The target is a sulfotransferase family protein from Echinacea.

Target sequence: MMSEEPSRVILWTIPRGSSTAFSLSISRIPDVEMWMEPYGFAHIAELNAKVEEGVALPKEYDGNEKLYEKVAGHVSTAMGRRFFPETLSYSKIKKTLEGITAKHVFVKDMAYGMFGKDAIQYIPSGFRHSFLIRNPDLVFPGLHKMYYNHFKAINRLLPEEKDEASFDVRNHNELGSHANYFKTMRDLWSYIRKGIDPKAVILDSTDLLADPRRVLSRWCEAVGLPFDESMLSWNPDVKEMGSWNWGSDWAGQASFDIFHASVLRSTCFTPPKAPQTRNQLTDDVIELAEAAMPFYEEMYRHRIHVDEKHGPNEG

Starting minibinder: SLEELAERFYALPAKRYDAFEEASEAALERGGGSEAERRELLRQLQAVIFIHMYDEFFELLDLFRER

This is the structural model for those sequences.
């Protein structure tokens, strides 16, 4: 049941890629040290340093401790929870991940954490790499709805945005870079498979939700983690999730009660949602999805396939 | 209800958004460099923060809707 050899695995993902359910599933594997988006938060710290302090944040933590303390304060305010300064440094993250002595290590991270040539130098050695992708036709309708409700809640809807149907993501500068998530993911995958991990694997979110047993089993085999049926369902435990490596006081955040109530209802993967037809989508969603689609389709062609007739029914 | 939880979650960023925006605008007024470049960086930062916060919550909410 358990792999005899230690495994070190990164799952690169994009927003709305179903990575939270994946993380809950992987946490069922014994002796897995869980790491949540360390490079994603390091990227946020770099942006914060430029905005709040007017400087480029050096990727090396040593010698820059006071600057990192200031930047961690800014990130903590922005995220609503207290971040530990050293966990926001690319150099310290790389060193820490490479030095973990746990039997298995699982890192879930956002591909935008590796935006730019300087960041990719900090990919940790000794890790297997995997990518969770999702069809832009499923991603962008959800983003449209999410941002409508967000701008409604903060009273920032434009006068012409009287309901969800009239909301246009393209009218909001904050949202104009979302197609870059797919390009950044494709660029990272292309870089990694060329040398760092030629065996890097790609999972499609719809495939995962439609047949989690087969997709997870193949993923575990590819990355050297033990697959077990216990990964297909879980008894949610917010206290356990709070023990994962978030780089912050995750359990102390103001939204904790909301997450607690939400997590208690999660027990398994749910079936994938059917995509809306294009005539059901708003023009902004169509435009964003079309811009992202070539990057998704390139990766999709190399995904782990689950429609083959292999293996016995073990159920 | 899940609708009530979602409404509460949408409201959480509003207070942080205002506070963050105020702090960032103050830093822009103090800092050197092009104002246009610094405003673009602020927009990039806001986008990443908000999508990160919402993505974590919405993945959980979608998973929690039974059947």
């Amino acid at each position: 049941m358990m792999s005899e050899e230690p495994s070190r695995v990164i799952l690169w993902t994009i927003p709305r890629g179903s990575s939270t359910a994946f993380s809950l599933s992987i946490s069922r594997i014994p002796d897995v040290e869980m790491w949540m988006e360390p490079y994603g938060f390091a990227h946020i710290a770099e942006l914060n340093a430029k905005v709040e302090e007017g400087v480029a944040l050096p990727k090396e933590y040593d010698g820059n401790e006071k600057l990192y303390e200031k930047v961690a304060g800014h990130v903590s305010t922005a995220m609503g929870r207290r971040f530990f300064p050293e966990t926001l440094s690319y150099s310290k993250i790389k060193k820490t991940l490479e030095g973990i002595t746990a039997k298995h290590v699982f890192v879930k991270d956002m591909a935008y954490g590796m935006f730019g040539k300087d960041a990719i130098q900090y990919i940790p050695s000794g890790f297997r790499h995997s990518f969770l992708i999702r069809n832009p036709d499923l991603v962008f309708p959800g983003l449209h709805k999410m941002y409508y409700n967000h701008f409604k809640a903060i009273n920032r809807l434009l006068p012409e945005e009287k309901d969800e149907a009239s909301f246009d993501v393209r009218n909001h500068n904050e949202l104009g870079s979302h197609a870059n998530y797919f390009k950044t993911m494709r660029d990272l995958w292309s870089y990694i498979r060329k040398g760092i991990d030629p065996k890097a694997v790609i999972l499609d979110s719809t495939d995962l939700l439609a047949d989690p047993r087969r997709v997870l089993s193949r993923w575990c085999e590819a990355v050297g983690l033990p697959f077990d049926e216990s990964m297909l369902s879980w008894n949610p435990d917010v206290k356990e999730m709070g023990s994962w490596n978030w780089g912050s006081d995750w359990a102390g955040q103001a939204s904790f009660d909301i997450f607690h109530a939400s997590v208690l209802r999660s027990t398994c993967f749910t079936p994938p949602k059917a995509p809306q037809t294009r005539n059901q989508l708003t023009d902004d969603v169509i435009e964003l999805a079309e811009a992202a689609m070539p990057f998704y389709e390139e990766m999709y062609r190399h995904r782990i396939h689950v429609d083959e007739k292999h293996g016995p029914n073990e159920g | 209800s899940l609708e009530e939880l979602a409404e509460r979650f949408y409201a959480l960023p509003a207070k942080r958004y205002d506070a963050f925006e105020e702090a960032s605008e103050a830093a822009l007024e103090r800092g050197g460099g092009s104002e246009a470049e610094r405003r673009e960086l602020l927009r990039q930062l806001q986008a990443v923060i908000f999508i990160h916060m919402y993505d974590e919550f919405f993945e959980l909410l979608d998973l929690f809707r039974e059947r």

All structures and binding effects here are computed; none has been measured.

## Step 1: E56F

In the binder's second helix, E56 forms a salt bridge with target R81 and rests against F259. Against the starting design, the E56F variant ties on predicted affinity. The new ring contacts target T20, M241, W246 and F259, but the salt bridge is gone, so the added nonpolar contact may just offset the loss. The starting design remains the current lead.

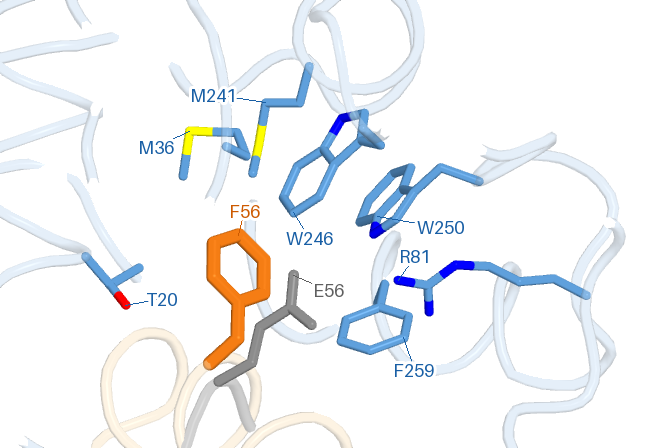
E56F near target T20, R81, M241, W246 and F259, with the old side chain in gray, the new one in orange and target residues in blue. Only one of the repeated predictions is pictured each time, with dashes for its possible hydrogen bonds; the discussion ignores those that don't recur across predictions.

## Step 2: A23R

A23, in the binder's first helix, only grazes target E52. If A23R is introduced, the model expects binding to improve. Arginine forms a salt bridge with E52 and lies against target T77, while binder S24 gives up its hydrogen bond to E52. A long, positive side chain probably suits an acid that alanine can hardly reach. A23R becomes the current lead.

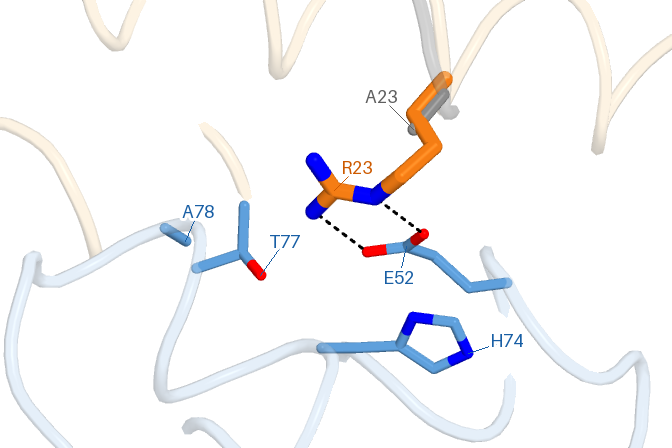
A23R with target E52, H74, T77 and A78.

## Step 3: E56D

In the current lead, binder E56 pairs with target R81 but also sits near the negatively charged E37. Honestly, the E56D mutant looks like a step backward in the predictions. Aspartate hydrogen-bonds to target T20 and swaps R81 for K108, yet stays close to E37. The shorter acid keeps the likely repulsion, and its new partners may not make up for the old one. The mutation is dropped.

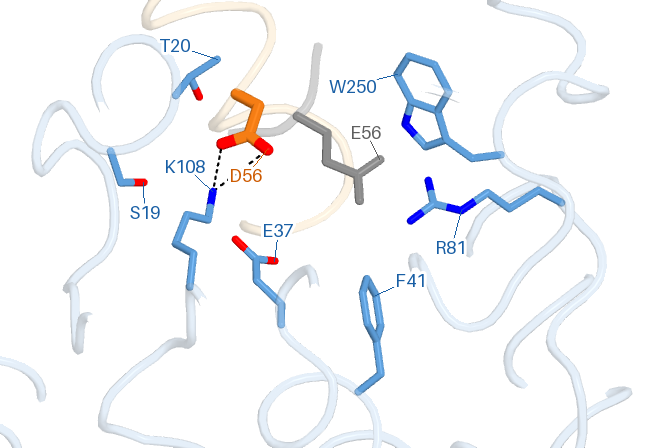
E56D with target T20, E37, R81 and K108.

## Step 4: R16K+L42W+L60Q

Binder R16 lies against target M79 and G80, L42 skims V51, and L60 nestles among W250, F256 and F259. Swapping in R16K+L42W+L60Q is predicted to leave a weaker binder. The lysine hydrogen-bonds to the backbone of target T77 and A78, the tryptophan still only skims V51, and the glutamine loses the aromatic contacts. Putting a polar amide in place of that leucine is a plausible cost, though the mutations are not tested separately. None is kept.

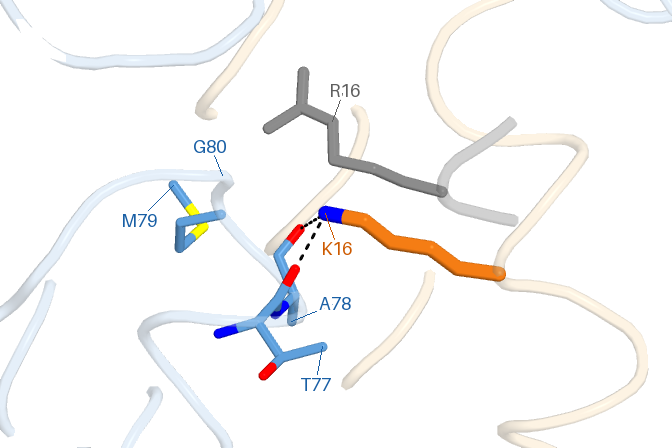
R16K with target T77, A78, M79 and G80.

## Step 5: E56F

E56F now goes into the binder carrying A23R, again replacing the glutamate near target R81 and E37. The predicted verdict for E56F against this target: essentially no effect. The ring meets target T20, M241, W246, W250 and F259. As before, nonpolar contact seems to balance the lost salt bridge, and the current lead stands.

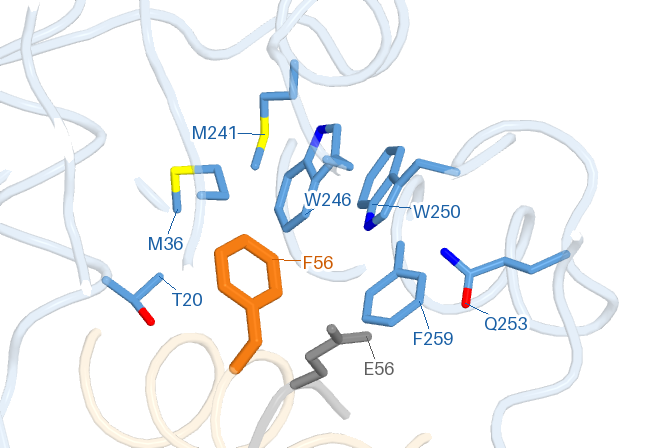
E56F with target T20, M241, W246, W250 and F259.

## Step 6: F20L+E56F+F64S

Binder F20 brushes target E52 and A78, E56 pairs with R81, and F64 leans on S262. Against the current lead, the F20L+E56F+F64S variant wins on predicted affinity.

Binder L20 settles against target E52, and S64 touches L264 and hydrogen-bonds to the backbone of R265. Binder F56 sits among target T20, M36, M241, W244 and W246, its backbone hydrogen-bonding to T20. Since E56F alone is neutral, the gain presumably needs one or both smaller side chains, which may let the helices seat better. All three mutations carry forward.

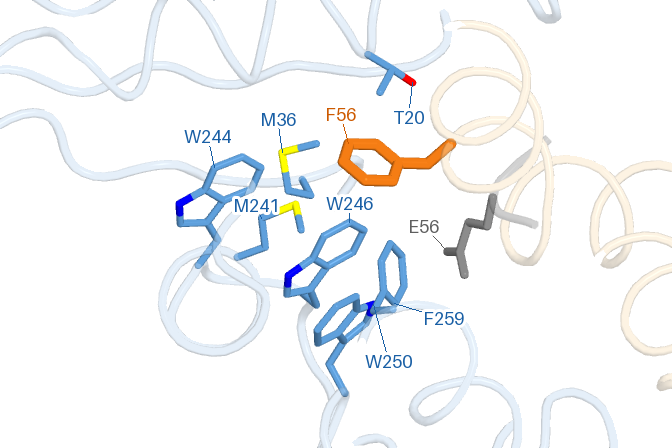
E56F with target T20, M36, M241, W244 and W246.

## Step 7: L20A+I51L+E66F

Binder L20 contacts target E52, and I51 fits among P15, Y112, H178 and Y181. Binder E66 touches target T270 and forms a salt bridge with K273. If L20A+I51L+E66F is introduced, binding is expected to weaken sharply.

The alanine hardly reaches the target, the leucine trades Y112 and Y181 for Y147, and the phenylalanine loses the salt bridge while only grazing K145. Any of these could contribute, so none can take the blame alone. The set is discarded.

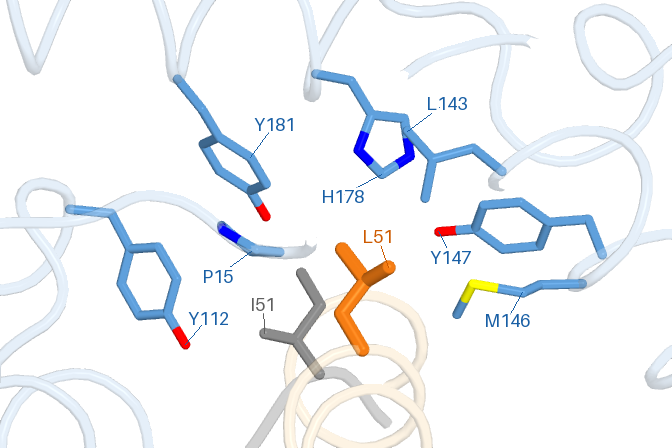
I51L with target P15, Y112, Y147, H178 and Y181.

## Step 8: I49Y

In the second helix, binder I49 rests against target I44 and M79. In the model, the I49Y mutant looks like a wash. Tyrosine keeps both contacts, reaches target A78 and hydrogen-bonds to N48, while a few contacts elsewhere come and go. There appears to be room for a ring but no net reward, and isoleucine stays.

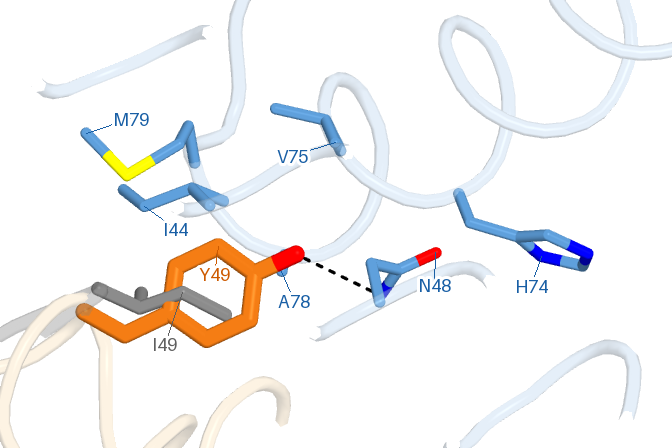
I49Y with target I44, N48, A78 and M79.

## Step 9: L5V

Near the start of the first helix, binder L5 touches target I258 and A261. Swapping in L5V should, by the calculation, leave a stronger binder. Valine keeps only I258, but binder L12 now meets I258 too, and binder L60 reaches target M241. The smaller side chain may let its neighbors settle closer, though its own contacts do not explain the gain. L5V joins the current lead.

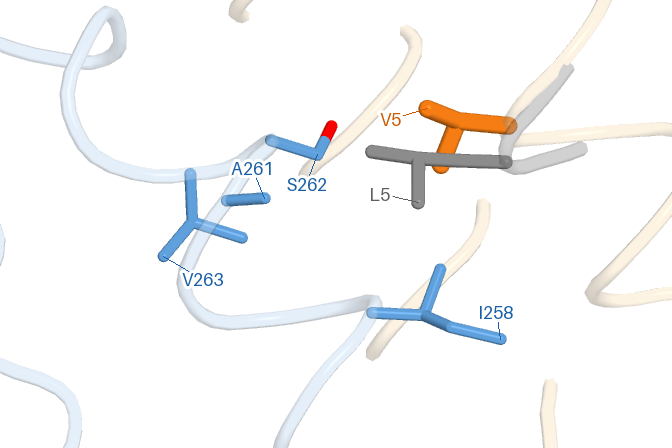
L5V with target I258, A261, S262 and V263.

## Step 10: R43G

Binder R43, in the second helix, makes only glancing contact with target H172, N173 and E174. The computed effect of R43G on binding: unfavorable. Glycine scarcely reaches E174, and binder E40 loses its hydrogen bond to N173. Glycine's flexibility may loosen the helix, and removing a positive charge near E174 could also cost something. Arginine stays.

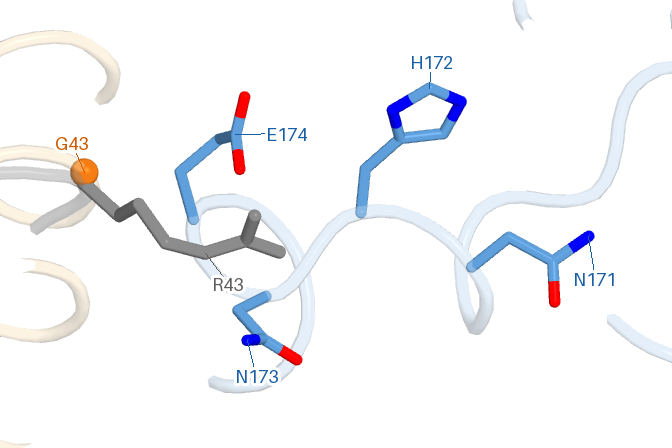
R43G with target H172, N173 and E174.

## Step 11: Y10F

Binder Y10 lies along target M146, N149 and H150. Against the current lead, the Y10F variant loses on predicted affinity. Phenylalanine touches the same residues, although a few contacts elsewhere slip, including binder L12 with target I258. The local contacts do not reveal why the hydroxyl matters. Tyrosine is retained.

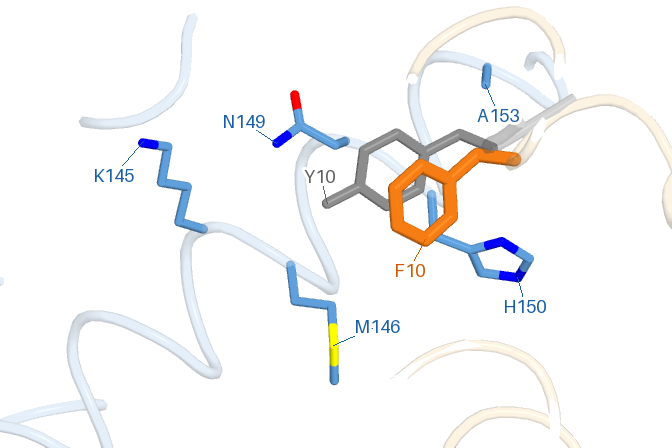
Y10F with target M146, N149 and H150.

## Step 12: A47G

In the second helix, binder A47 sits against target E174. If A47G is introduced, modelled binding weakens. Glycine leaves only a faint contact with E174, and the hydrogen bond from binder E40 to target N173 disappears. Alanine's methyl group probably both fills a small space and steadies the helix. The current lead is unchanged.

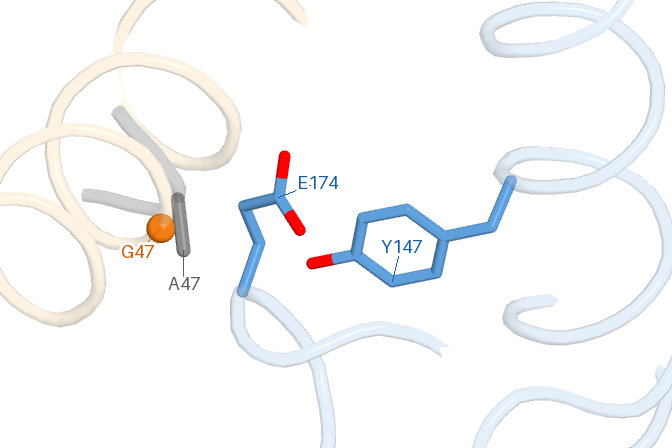
A47G with target Y147 and E174.

## Step 13: Q44E

Binder Q44 leans on target L47. The Q44E mutant looks like a step backward for predicted binding. Glutamate makes only slight contact with target L47 and E174. Its shape is nearly that of glutamine, so the likely problem is a negative charge next to a nonpolar leucine and another acid. Glutamine stays.

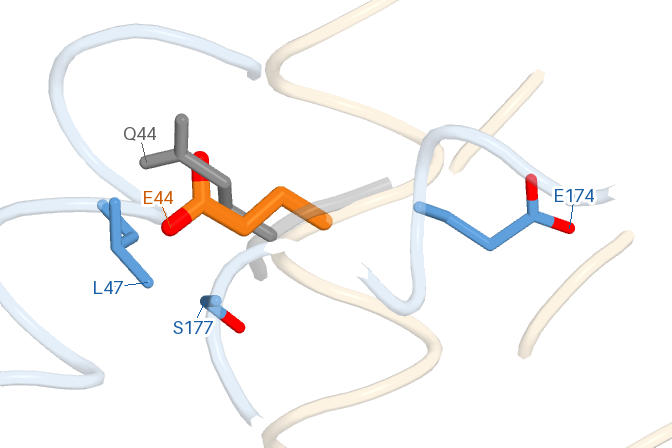
Q44E with target L47, E174 and S177.

## Step 14: F9R

In the first helix, binder F9 presses against target S255 and I258. Swapping in F9R is predicted to leave a far weaker binder. The model cannot place this variant on the target with confidence, so there are no reliable new contacts to read. A charged, flexible side chain is plausibly a poor substitute for a ring covering I258. The mutation is rejected.

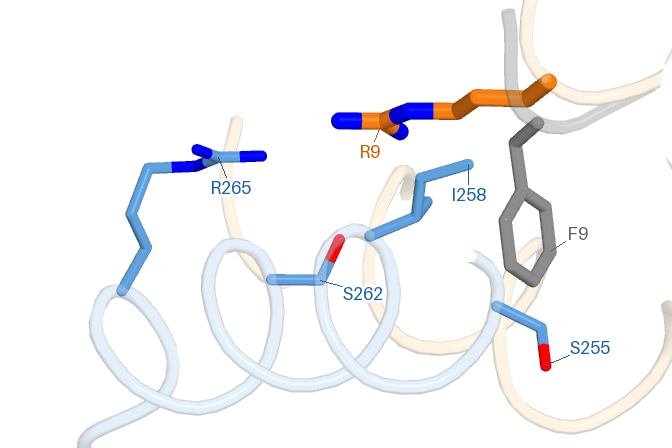
F9R with target S255, I258, S262 and R265.

## Step 15: F56V

Binder F56 occupies the pocket formed by target T20, M36, M241, W244 and W246. F56V comes out as unfavorable in the prediction. Of those partners, valine keeps only W246. It seems too small to fill the pocket as phenylalanine does, and it cannot form a salt bridge as glutamate does. Phenylalanine remains.

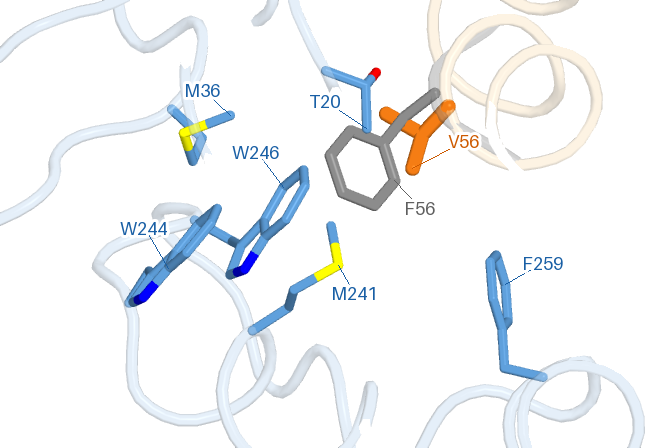
F56V with target T20, M36, M241, W244 and W246.

## Step 16: G31R+Q44E+A47G

Binder G31 has no consistent target contact, while Q44 touches target L47 and A47 touches target E174. Against the current lead, the G31R+Q44E+A47G variant loses on computed affinity. The arginine reaches target G54, the glutamate holds on to L47, and the new glycine only brushes Y147, E174 and H178. Q44E and A47G are each unfavorable alone, so they probably account for the loss, and any benefit from G31R is too small to rescue them. None carries forward.

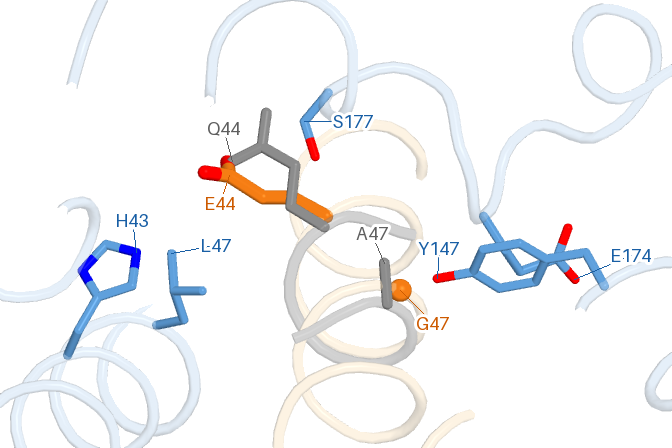
A47G and Q44E with target H43, L47, Y147, E174 and S177.

## Step 17: D55E

Binder D55 touches target P15 and engages target R16 through a salt bridge and backbone hydrogen bonding. If D55E is introduced, binding is predicted to weaken. Glutamate keeps the same partners, but farther away binder D18 loses its salt bridge to target R156, and binder L12 leaves target I258. The extra methylene may nudge the binder out of position, though the local contacts offer no clear explanation. Aspartate stays.

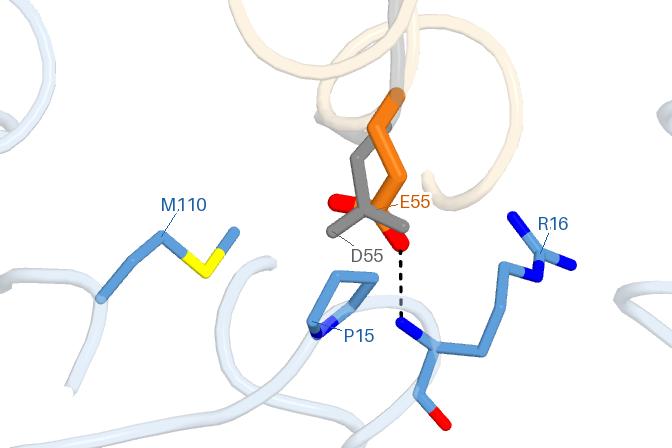
D55E with target P15, R16 and M110.

## What the predictions favor

The best design carries L5V+F20L+A23R+E56F+F64S and is predicted to bind far better than the starting minibinder, with a confidently modelled interface.

Final sequence: SLEEVAERFYALPAKRYDALEERSEAALERGGGSEAERRELLRQLQAVIFIHMYDFFFELLDLSRER

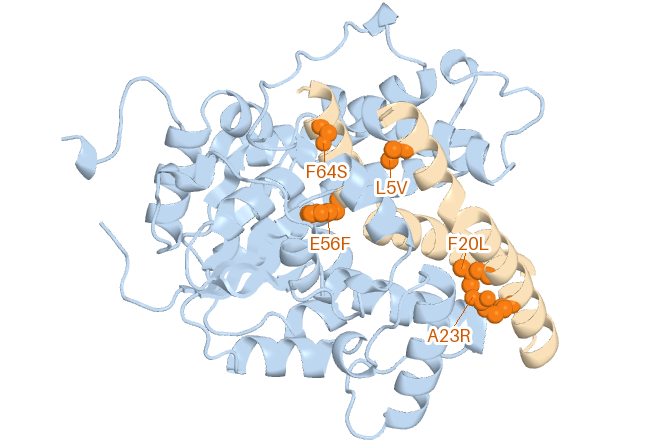
The final complex, with the target in pale blue, the binder in pale orange and side chains that differ from the start as orange spheres.

On the binder's first helix, the predictions favor a compact valine at position 5 and a ring at 9, both against target I258. They also favor tyrosine at 10 beside target N149 and H150, and arginine at 23 to pair with target E52.

On the second helix, they favor a neutral glutamine at 44, alanine at 47 and a short acid at 55, facing target R16. Position 49 accepts isoleucine or tyrosine. At 56, phenylalanine fills the target's methionine and tryptophan pocket better than valine, but beats glutamate only in the company of F20L+F64S.

Binder I51 and L60 hold nonpolar contacts but are changed only in combinations, so the case for each is weaker. Binder H52 hydrogen-bonds to target E37 and Y112, and binder E59 to the backbone of target G17 through T20. Both look central, though neither is tested.

The predictions argue against a positive charge at binder position 9, glycine at 43 or 47, and an acid at 44. Even conservative swaps deserve caution here, since Y10F and D55E keep their target partners and still lose predicted affinity.